Editing a nanobody against an Abyssibacter phosphatase

The target is a phosphatase from Abyssibacter, possibly a single domain of it: MSEALAAIRQYRRLGEHLHSAGQPTAAQLDQLGEAGIGLVINLALTDSDHAVPDEAQRLQAQGIVYSHQPIDFDAPSRAHLDRLGQTLSAHAQTSTLVHCAYNMRVSAMLFMHRVRHLHIAPAVALPDLLALWTPTGPWRALIDEVLVEQGHSPLPPNG

The starting binder is a nanobody, numbered sequentially along its chain: QVQLVESGGGLVQPGGSLRLSCAASGFDESIKALAWFRQAPGKEREGVSWLFISSGSTTYVDSVKDRFTISRHNANNTVYLQMNMLKPEDTAIYYCAAYGYDYNYYYGDAKIYWGQGTQVTVSS

This is the structural model for those sequences.
């Protein structure tokens, strides 16, 4: 992993092939191929803070697969989690950056993906999420539902 | 306003069964999950079972798994806890609970609404 990846806002590495972050700058996007990234999944809306209008073109110029899967921050759903999971599973051996504006949507979705699809214990996955934010509202509801489906209790109320 | 009223507690011998009921009212769309908690004398209140309303998904703490069943009536907000093969360590006040998920980013928490509790005593 290069220092270029670590400089992206709210960057957090989650595995050998899995990187998460907030929105990279245009210059940072241009460095992703050299850093070994082969897939970028963007969960931000087109008009999210710090959006780079030509992100797709910059990535495709480097041979990077780009998947834009926008999630309205107020309306996360199981369908979003399912689509993200399908893309990650199809590219499990590809070094992947999943990003949004501030790594809030991404960190919550990847927490759920790691528990649901990768069968990582919630206690092991949770620190990576809580280092970035404490999910609220519909995000907390979706997380707790996924946990219960997987045979775990909901997260305890935060103090 | 959310109201939860438990009933069905009582005294039972080890190995016996009880069915707890919780009449729920005042739910808005923020209420997504229902639960049973219990508090044994001198101990902290602990979760026992959870049910998510939309999916019907349920889970249980290990100590009651395969002995307790949480359910609800489809047409209303009545929540049940069927308790079989009861043991003295199941003795506690049992609370019905509802989880509300509001959009308050500042505090971040699920809000839990509580009933008054119903006593279950398992005595040999």
């Amino acid at each position: 992993m290069s220092e270029a990846l670590a400089a992206i806002r709210q960057y957090r590495r989650l595995g050998e092939h899995l990187h998460s972050a907030g929105q990279p700058t245009a210059a940072q996007l241009d460095q992703l191929g050299e850093a070994g990234i082969g897939l970028v999944i963007n969960l931000a809306l087109t008009d999210s803070d710090h959006a780079v209008p030509d992100e797709a073109q910059r990535l495709q110029a480097q041979g990077i697969v780009y998947s834009h899967q926008p999630i309205d921050f107020d309306a996360p759903s199981r369908a979003h989690l399912d689509r993200l999971g399908q893309t990650l599973s199809a590219h499990a051996q590809t070094s992947t950056l999943v990003h949004c504006a501030y790594n809030m949507r991404v960190s919550a979705m990847l927490f759920m993906h790691r528990v649901r699809h990768l069968h990582i214990a919630p206690a092991v996955a949770l620190p990576d999420l809580l280092a970035l934010w404490t999910p609220t509202g519909p995000w907390r509801a979706l997380i707790d539902e996924v946990l219960v489906e997987q045979g775990h209790s909901p997260l305890p109320p935060n103090g | 306003q959310v109201q939860l009223v438990e009933s069905g507690g009582g005294l039972v011998q080890p190995g016996g069964s009880l069915r707890l009921s919780c009449a729920a009212s005042g739910f808005d769309e923020s209420i997504k999950a229902l639960a049973w908690f219990r508090q044994a004398p001198g101990k902290e209140r602990e979760g026992v079972s959870w049910l998510f309303i939309s999916s019907g998904s349920t889970t249980y703490v290990d100590s009651v798994k395969d002995r307790f069943t949480i359910s609800r009536h489809n047409a209303n907000n009545t929540v049940y806890l069927q308790m079989n093969m009861l043991k003295p360590e199941d003795t506690a006040i049992y609370y019905c609970a509802a989880y509300g998920y509001d959009y308050n980013y500042y505090y971040g928490d699920a809000k839990i609404y509580w009933g008054q509790g119903t006593q279950v005593t398992v005595s040999s």

All the structures and binding effects described here, however plausible, are computed predictions and have not been measured.

1. Problem: True or false: the binder's Tyr99→Arg variant, edited in CDR3, is predicted to bind less tightly than the starting design. Solution: True, it is predicted to bind less tightly. Tyr99 rests against the target's Pro154. Arginine gives up that contact and hydrogen-bonds to the backbone of the target's Leu155, but also brings a positive charge close to its Arg140. Lost ring packing and charge repulsion probably outweigh the new bond. The starting design remains the running best.

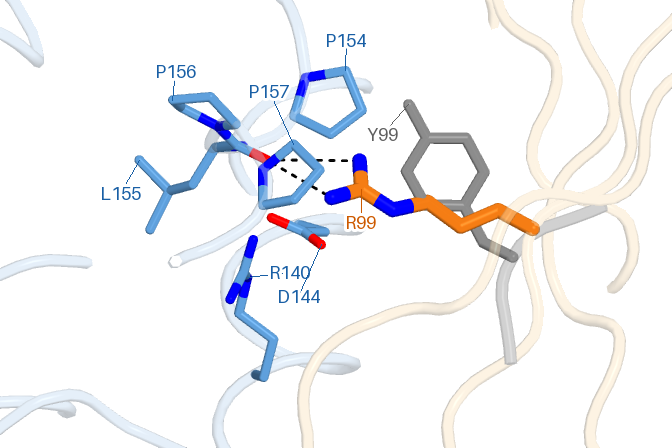
Tyr99→Arg, with the old side chain in gray, the new one in orange, and target residues including Arg140, Pro154 and Leu155 in blue. Only one of the repeated predictions is pictured each time, with dashes for its possible hydrogen bonds; only those that persist from model to model count as bonds in the text.

2. Problem: Suppose you are deciding whether to order the binder's Tyr99→Leu variant. Is it expected to bind better or worse than the running best? Solution: Much worse, by prediction. Where tyrosine packs against the target's Pro154, the leucine design finds no reliable binding position at all. Aromatic faces stack well on proline rings, and since neither arginine nor leucine substitutes, the ring itself seems to matter. Tyr99 stays.

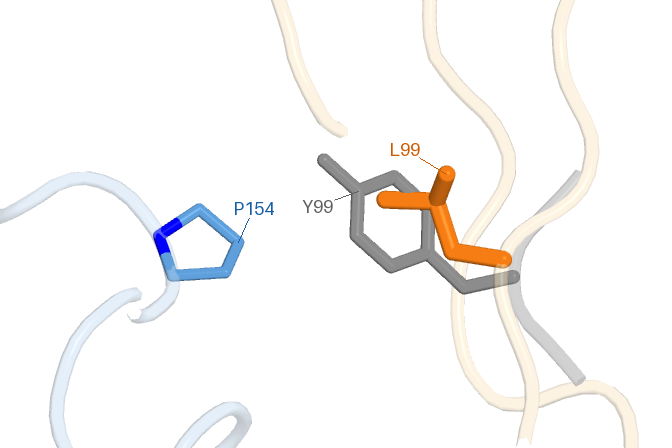
Tyr99→Leu, overlaid on the earlier design's pose, beside the target's Pro154.

3. Problem: What is the verdict on Asp102→Thr in the binder's CDR3: tighter, looser or the same predicted binding? Solution: Tighter. Asp102 only grazes the target's Gly137, and threonine likewise just brushes Thr136 and Gly137. Elsewhere, the binder's Lys32 gains contact with the target's Ala141. Removing a negative charge may help the loop settle on a surface that includes the acidic Asp144 and Glu145, though such light contacts leave the cause uncertain. This design becomes the running best.

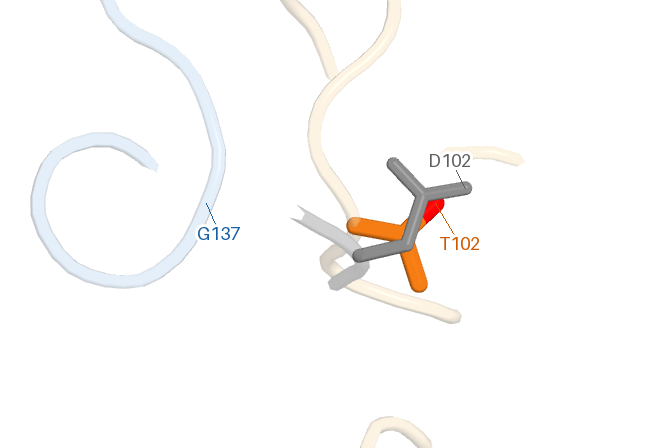
Asp102→Thr beside the target's Gly137.

4. Problem: How does the binder's Gly100→Ala variant fare against the running best? Solution: About equally in predicted binding. Neither residue at this CDR3 position keeps steady contact with the target. Farther along the loop, the binder's Asp109 trades packing on the target's Asn158 for packing on Thr134. The added methyl group appears to be tolerated without contributing anything, and Gly100 is retained.

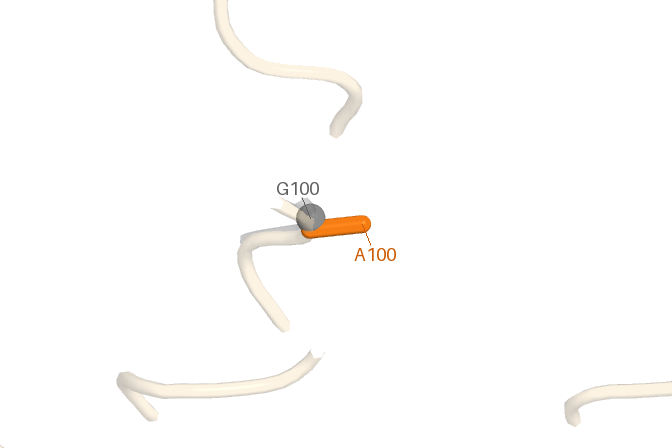
Gly100→Ala, with no target residue near enough to be drawn.

5. Problem: If you introduce Ala33→Leu in the binder's CDR1, does predicted binding go down? Solution: No, it holds roughly steady. Alanine has no lasting contact with the target, whereas the longer leucine reaches Pro154. However, the binder's Phe52 loses its contact with the target's Val148, and the binder's Ser55 loses its hydrogen bond to Glu145. The gain and the losses plausibly cancel, and the edit is not carried forward.

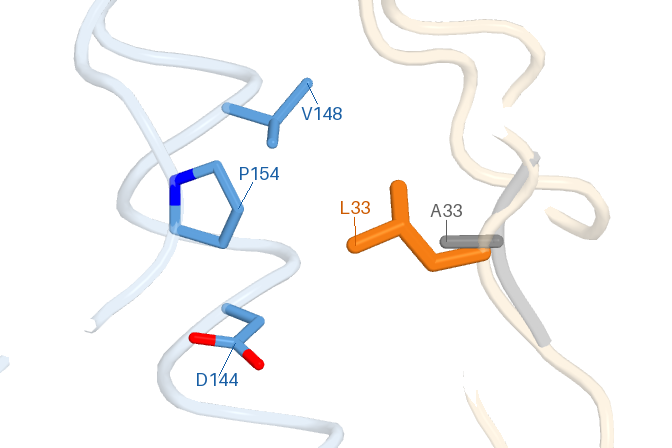
Ala33→Leu with the target's Asp144, Val148 and Pro154.

6. Problem: Is Thr59→Ile, in the binder's CDR2, expected to make it stickier to the target? Solution: No, far less sticky in the prediction. Thr59 packs against the target's Val148 and Gly151 and hydrogen-bonds to the Gly151 backbone. With isoleucine, no trustworthy bound arrangement emerges. Both side chains branch close to the backbone, but isoleucine is larger and has no hydroxyl, so crowding, the missing bond or both could be responsible. Thr59 stays.

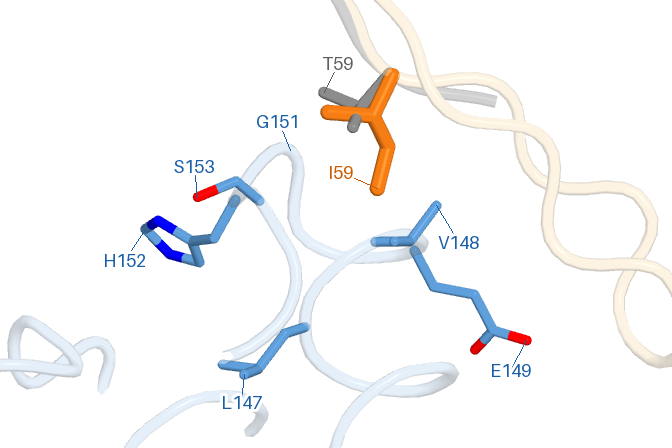
Thr59→Ile, overlaid on the earlier design's pose, with target residues including Val148 and Gly151.

7. Problem: True or false: the binder's Phe52→Leu variant, edited in CDR2, is predicted to bind less tightly than the running best. Solution: True, and by a wide margin. Phe52 lies across Asp144, Glu145 and Val148 on a target helix. Leucine keeps the last two but exchanges Asp144 for Glu149. The binder's Ser55 also loses its hydrogen bond to Glu145, and a new contact between the binder's Ala110 and the target's Arg140 does not compensate. A broad, flat ring probably covers this helix better than a branched chain does. Phe52 is kept.

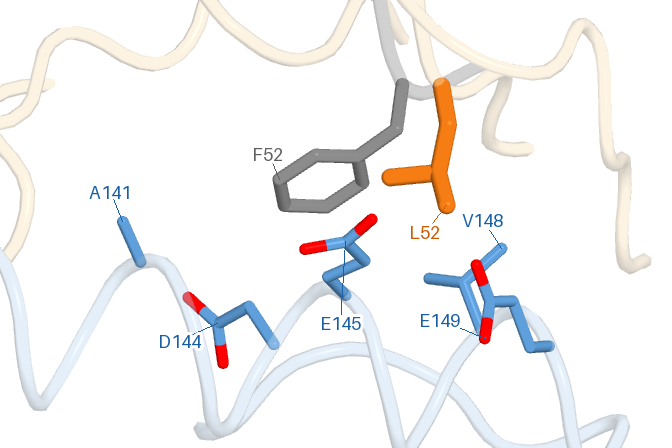
Phe52→Leu with target residues including Asp144, Glu145, Val148 and Glu149.

8. Problem: You are weighing an order for the binder's Tyr101→Trp variant. Should you expect better or worse binding than from the running best? Solution: Far worse; predicted binding drops sharply. Tyr101, in CDR3, sits against the target's Arg140, Ala141 and Asp144 and hydrogen-bonds to Asp144. The tryptophan design has no dependable placement on the target. Its double ring is bulkier and lacks tyrosine's hydroxyl, so it may neither fit the space nor reproduce the bond. The edit is dropped.

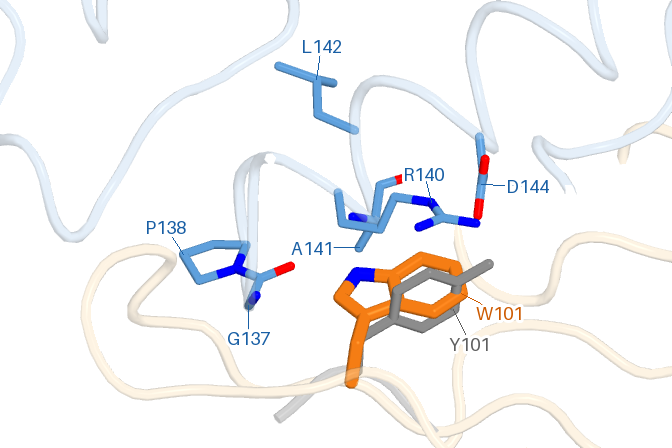
Tyr101→Trp, overlaid on the earlier design's pose, with target residues including Arg140, Ala141 and Asp144.

9. Problem: Give a verdict on Gly108→Thr in the binder's CDR3: is predicted binding tighter, looser or the same? Solution: Looser. Glycine skims the target's Thr134, Pro135 and Thr136, while threonine only grazes Asn158. The binder's Ala110 gains contact with the target's Arg140, but the binder's Tyr103 comes away from Pro138. Glycine permits backbone bends that a branched residue resists, so the edit may reshape the loop unfavorably. Gly108 remains.

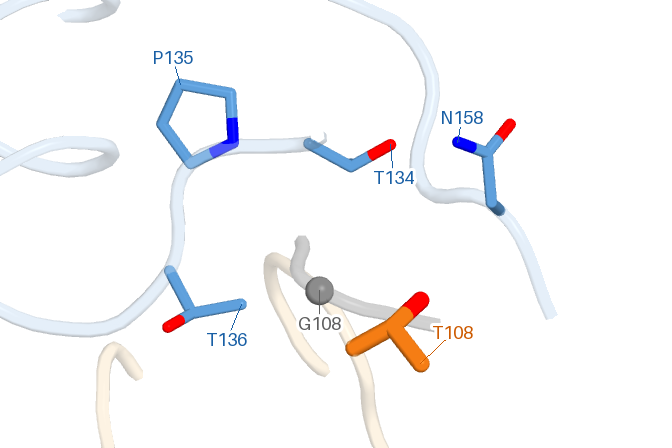
Gly108→Thr with the target's Thr134, Pro135, Thr136 and Asn158.

10. Problem: Briefly, how does the binder's Asn104→Asp variant compare with the running best? Solution: Its predicted binding is about equal. Neither side chain at this CDR3 position holds a contact with the target, which may be why the added negative charge matters little. The binder's Asp109 picks up a hydrogen bond to the target's Asn158, without a clear overall benefit. Asn104 is retained.

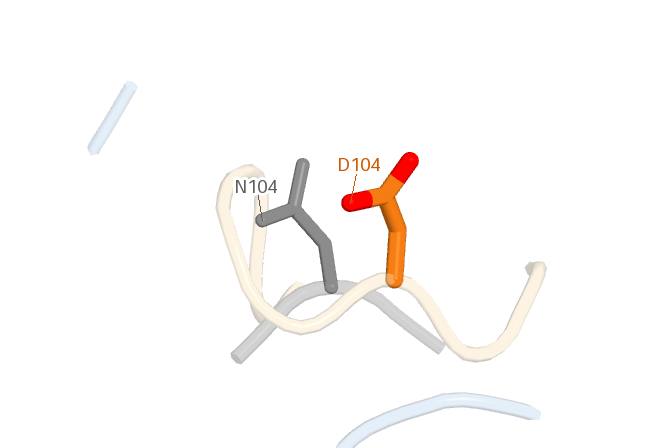
Asn104→Asp, with no target residue within drawing range.

11. Problem: If you put Ser54→Thr into the binder's CDR2, does predicted binding fall? Solution: No, it stays about level. In the running best, Ser54 only lightly touches the target's Glu145, whereas threonine hydrogen-bonds to it. Both residues carry a hydroxyl, and a bond that competes with water often adds little, which could explain the even result. The running best keeps Ser54.

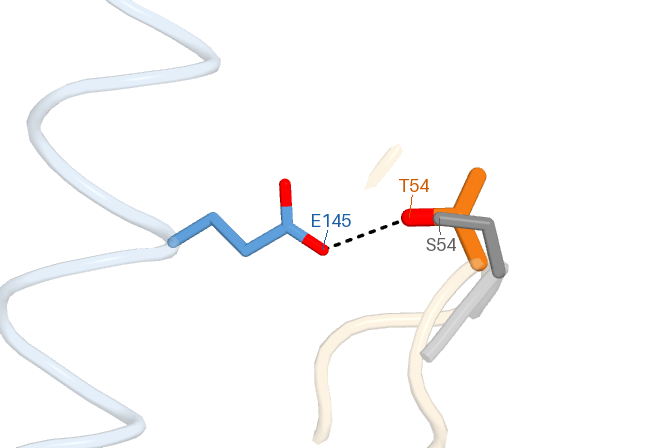
Ser54→Thr beside the target's Glu145.

12. Problem: Does Thr58→Leu, in CDR2, make the modelled binder stickier to the target? Solution: Yes, it is predicted to be stickier. Threonine and leucine both make only glancing contact with the target's Val148, so the contacts do not explain the gain. Leucine might offer a more hydrophobic neighbor to the valine or subtly reposition CDR2, but that is conjecture. This design, carrying Thr102 and Leu58, becomes the running best.

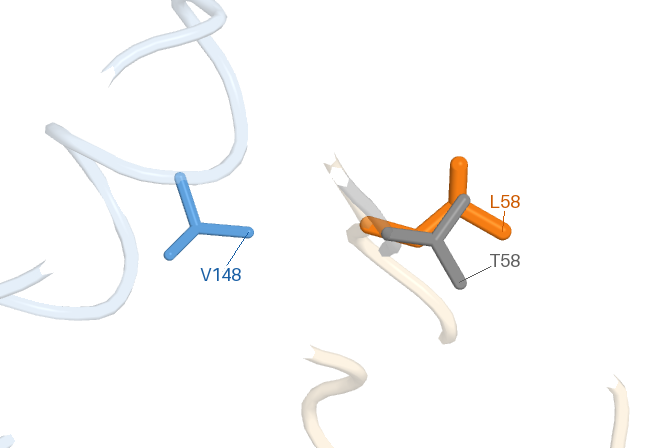
Thr58→Leu beside the target's Val148.

13. Problem: True or false: the binder's Tyr106→Pro variant is predicted to bind less tightly than the running best. Solution: False; predicted binding is roughly equal. Neither residue at this CDR3 position stays in touch with the target. The loop apparently tolerates both the loss of an aromatic ring and proline's restricted backbone here. With nothing gained, Tyr106 stays.

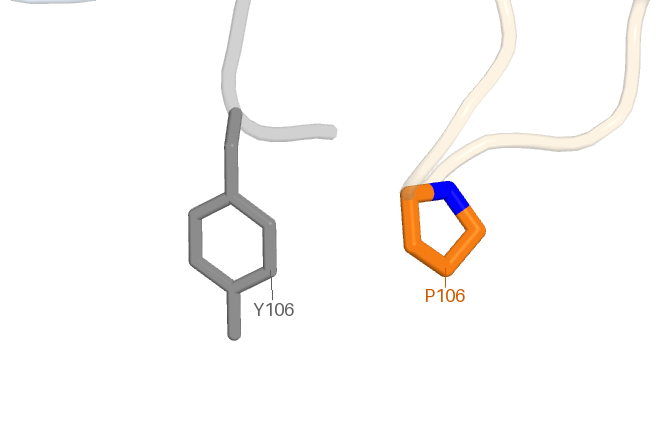
Tyr106→Pro, with the old binder overlaid on the new pose and no target residue close enough to draw.

14. Problem: Before ordering the binder's Tyr101→His variant, would you expect it to bind better or worse than the running best? Solution: Much worse, according to the prediction. Tyrosine's packing against the target's Arg140, Ala141 and Asp144, and its hydrogen bond to Asp144, give way to a design with no credible bound position. Histidine can form hydrogen bonds, but it is shorter and may not reach. Since the larger tryptophan also falls short, the site seems to need tyrosine's particular shape and hydroxyl placement. Tyr101 is kept.

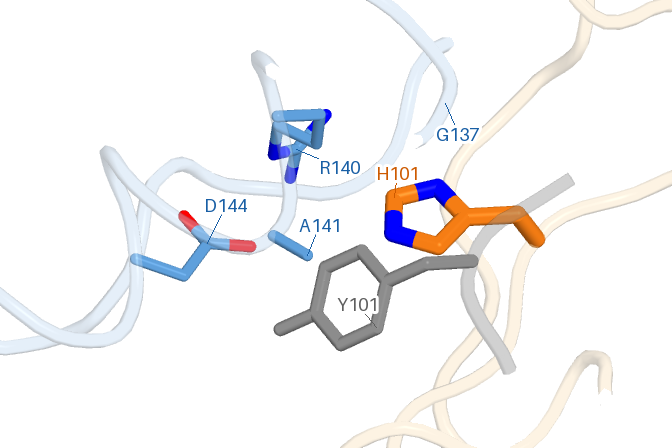
Tyr101→His with the target's Gly137, Arg140, Ala141 and Asp144.

15. Problem: What is the verdict on Tyr101→Trp now that the binder carries Leu58: tighter, looser or the same predicted binding? Solution: Far looser, as before. Once more, replacing the tyrosine that meets the target's Arg140, Ala141 and Asp144 leaves no reliable complex. The CDR2 edit does not rescue tryptophan, which suggests that the difficulty is local to position 101. The running best is unchanged.

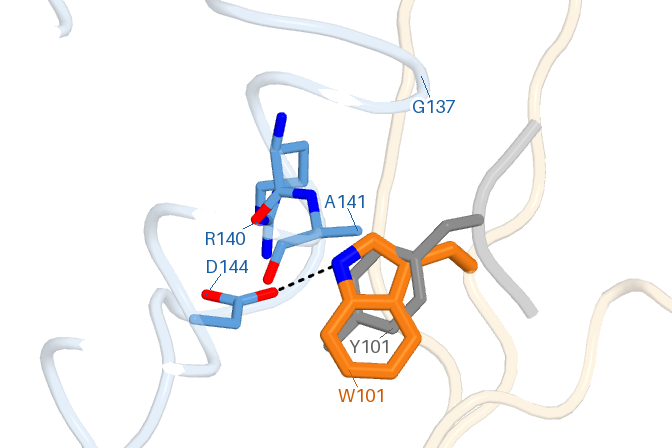
Tyr101→Trp with the target's Gly137, Arg140, Ala141 and Asp144.

16. Problem: How does the binder's Ala110→Val variant fare against the running best? Solution: It fares better in predicted binding. Ala110, in CDR3, only brushes the target's Arg140, Asp144 and Pro157, while valine packs against Arg140 and Pro157. Its extra carbons probably fill a small gap between the arginine side chain and the proline ring. This design becomes the running best.

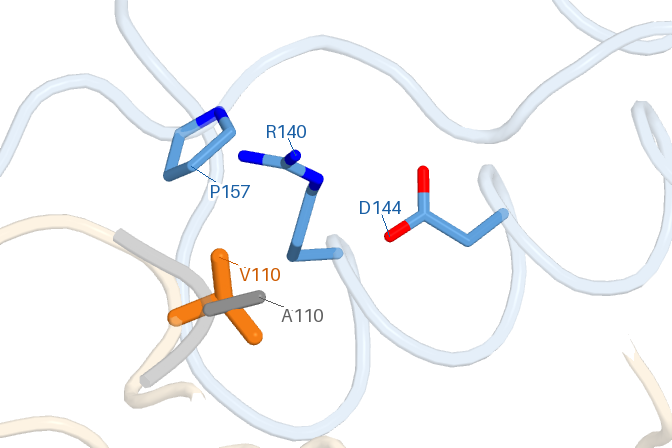
Ala110→Val with the target's Arg140, Asp144 and Pro157.

The best design overall combines Thr58→Leu/Asp102→Thr/Ala110→Val and is predicted to bind far better than the start, with a confidently modelled interface: QVQLVESGGGLVQPGGSLRLSCAASGFDESIKALAWFRQAPGKEREGVSWLFISSGSLTYVDSVKDRFTISRHNANNTVYLQMNMLKPEDTAIYYCAAYGYTYNYYYGDVKIYWGQGTQVTVSS

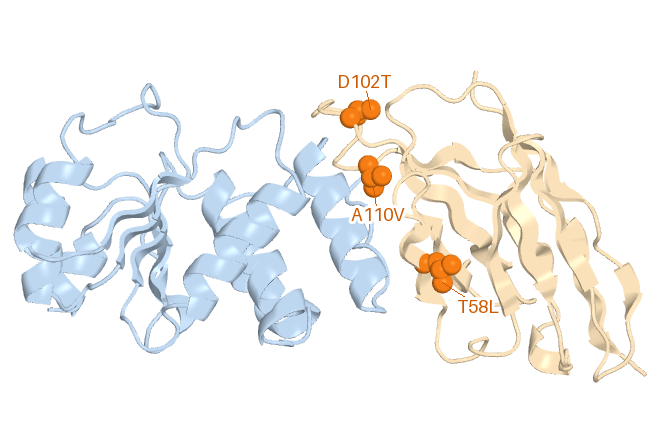
The whole final complex, with the target in pale blue, the binder in pale orange and the side chains that differ from the start as orange spheres.

The predictions favor a binder that covers the target's helix around Arg140 to Glu149, and the loop after it, with well-fitted aromatic rings. The binder's Tyr101 meets Arg140 and Ala141 and bonds to Asp144, its Phe52 spans Asp144, Glu145 and Val148, and its Tyr99 rests on Pro154. Beside them, the binder's position 59 appears to need a small polar residue such as threonine against the target's Val148 and Gly151, and position 108 prefers glycine to threonine.

Around that core, the predictions favor a compact hydrophobic valine at binder position 110, leucine at 58 and neutral threonine at 102, whose backbone bonds to the target's Gly137 in the final model. That model also has the binder's Ser55 bonded to Glu145, its Tyr103 bonded to Asp74 and its Asp109 in a salt bridge with Arg140, though none of these three was edited. The predictions argue against replacing the three central rings, enlarging position 59 to isoleucine or placing a positive charge at 99, near the target's Arg140. The edits tried at binder positions 33, 54, 100, 104 and 106 make little predicted difference.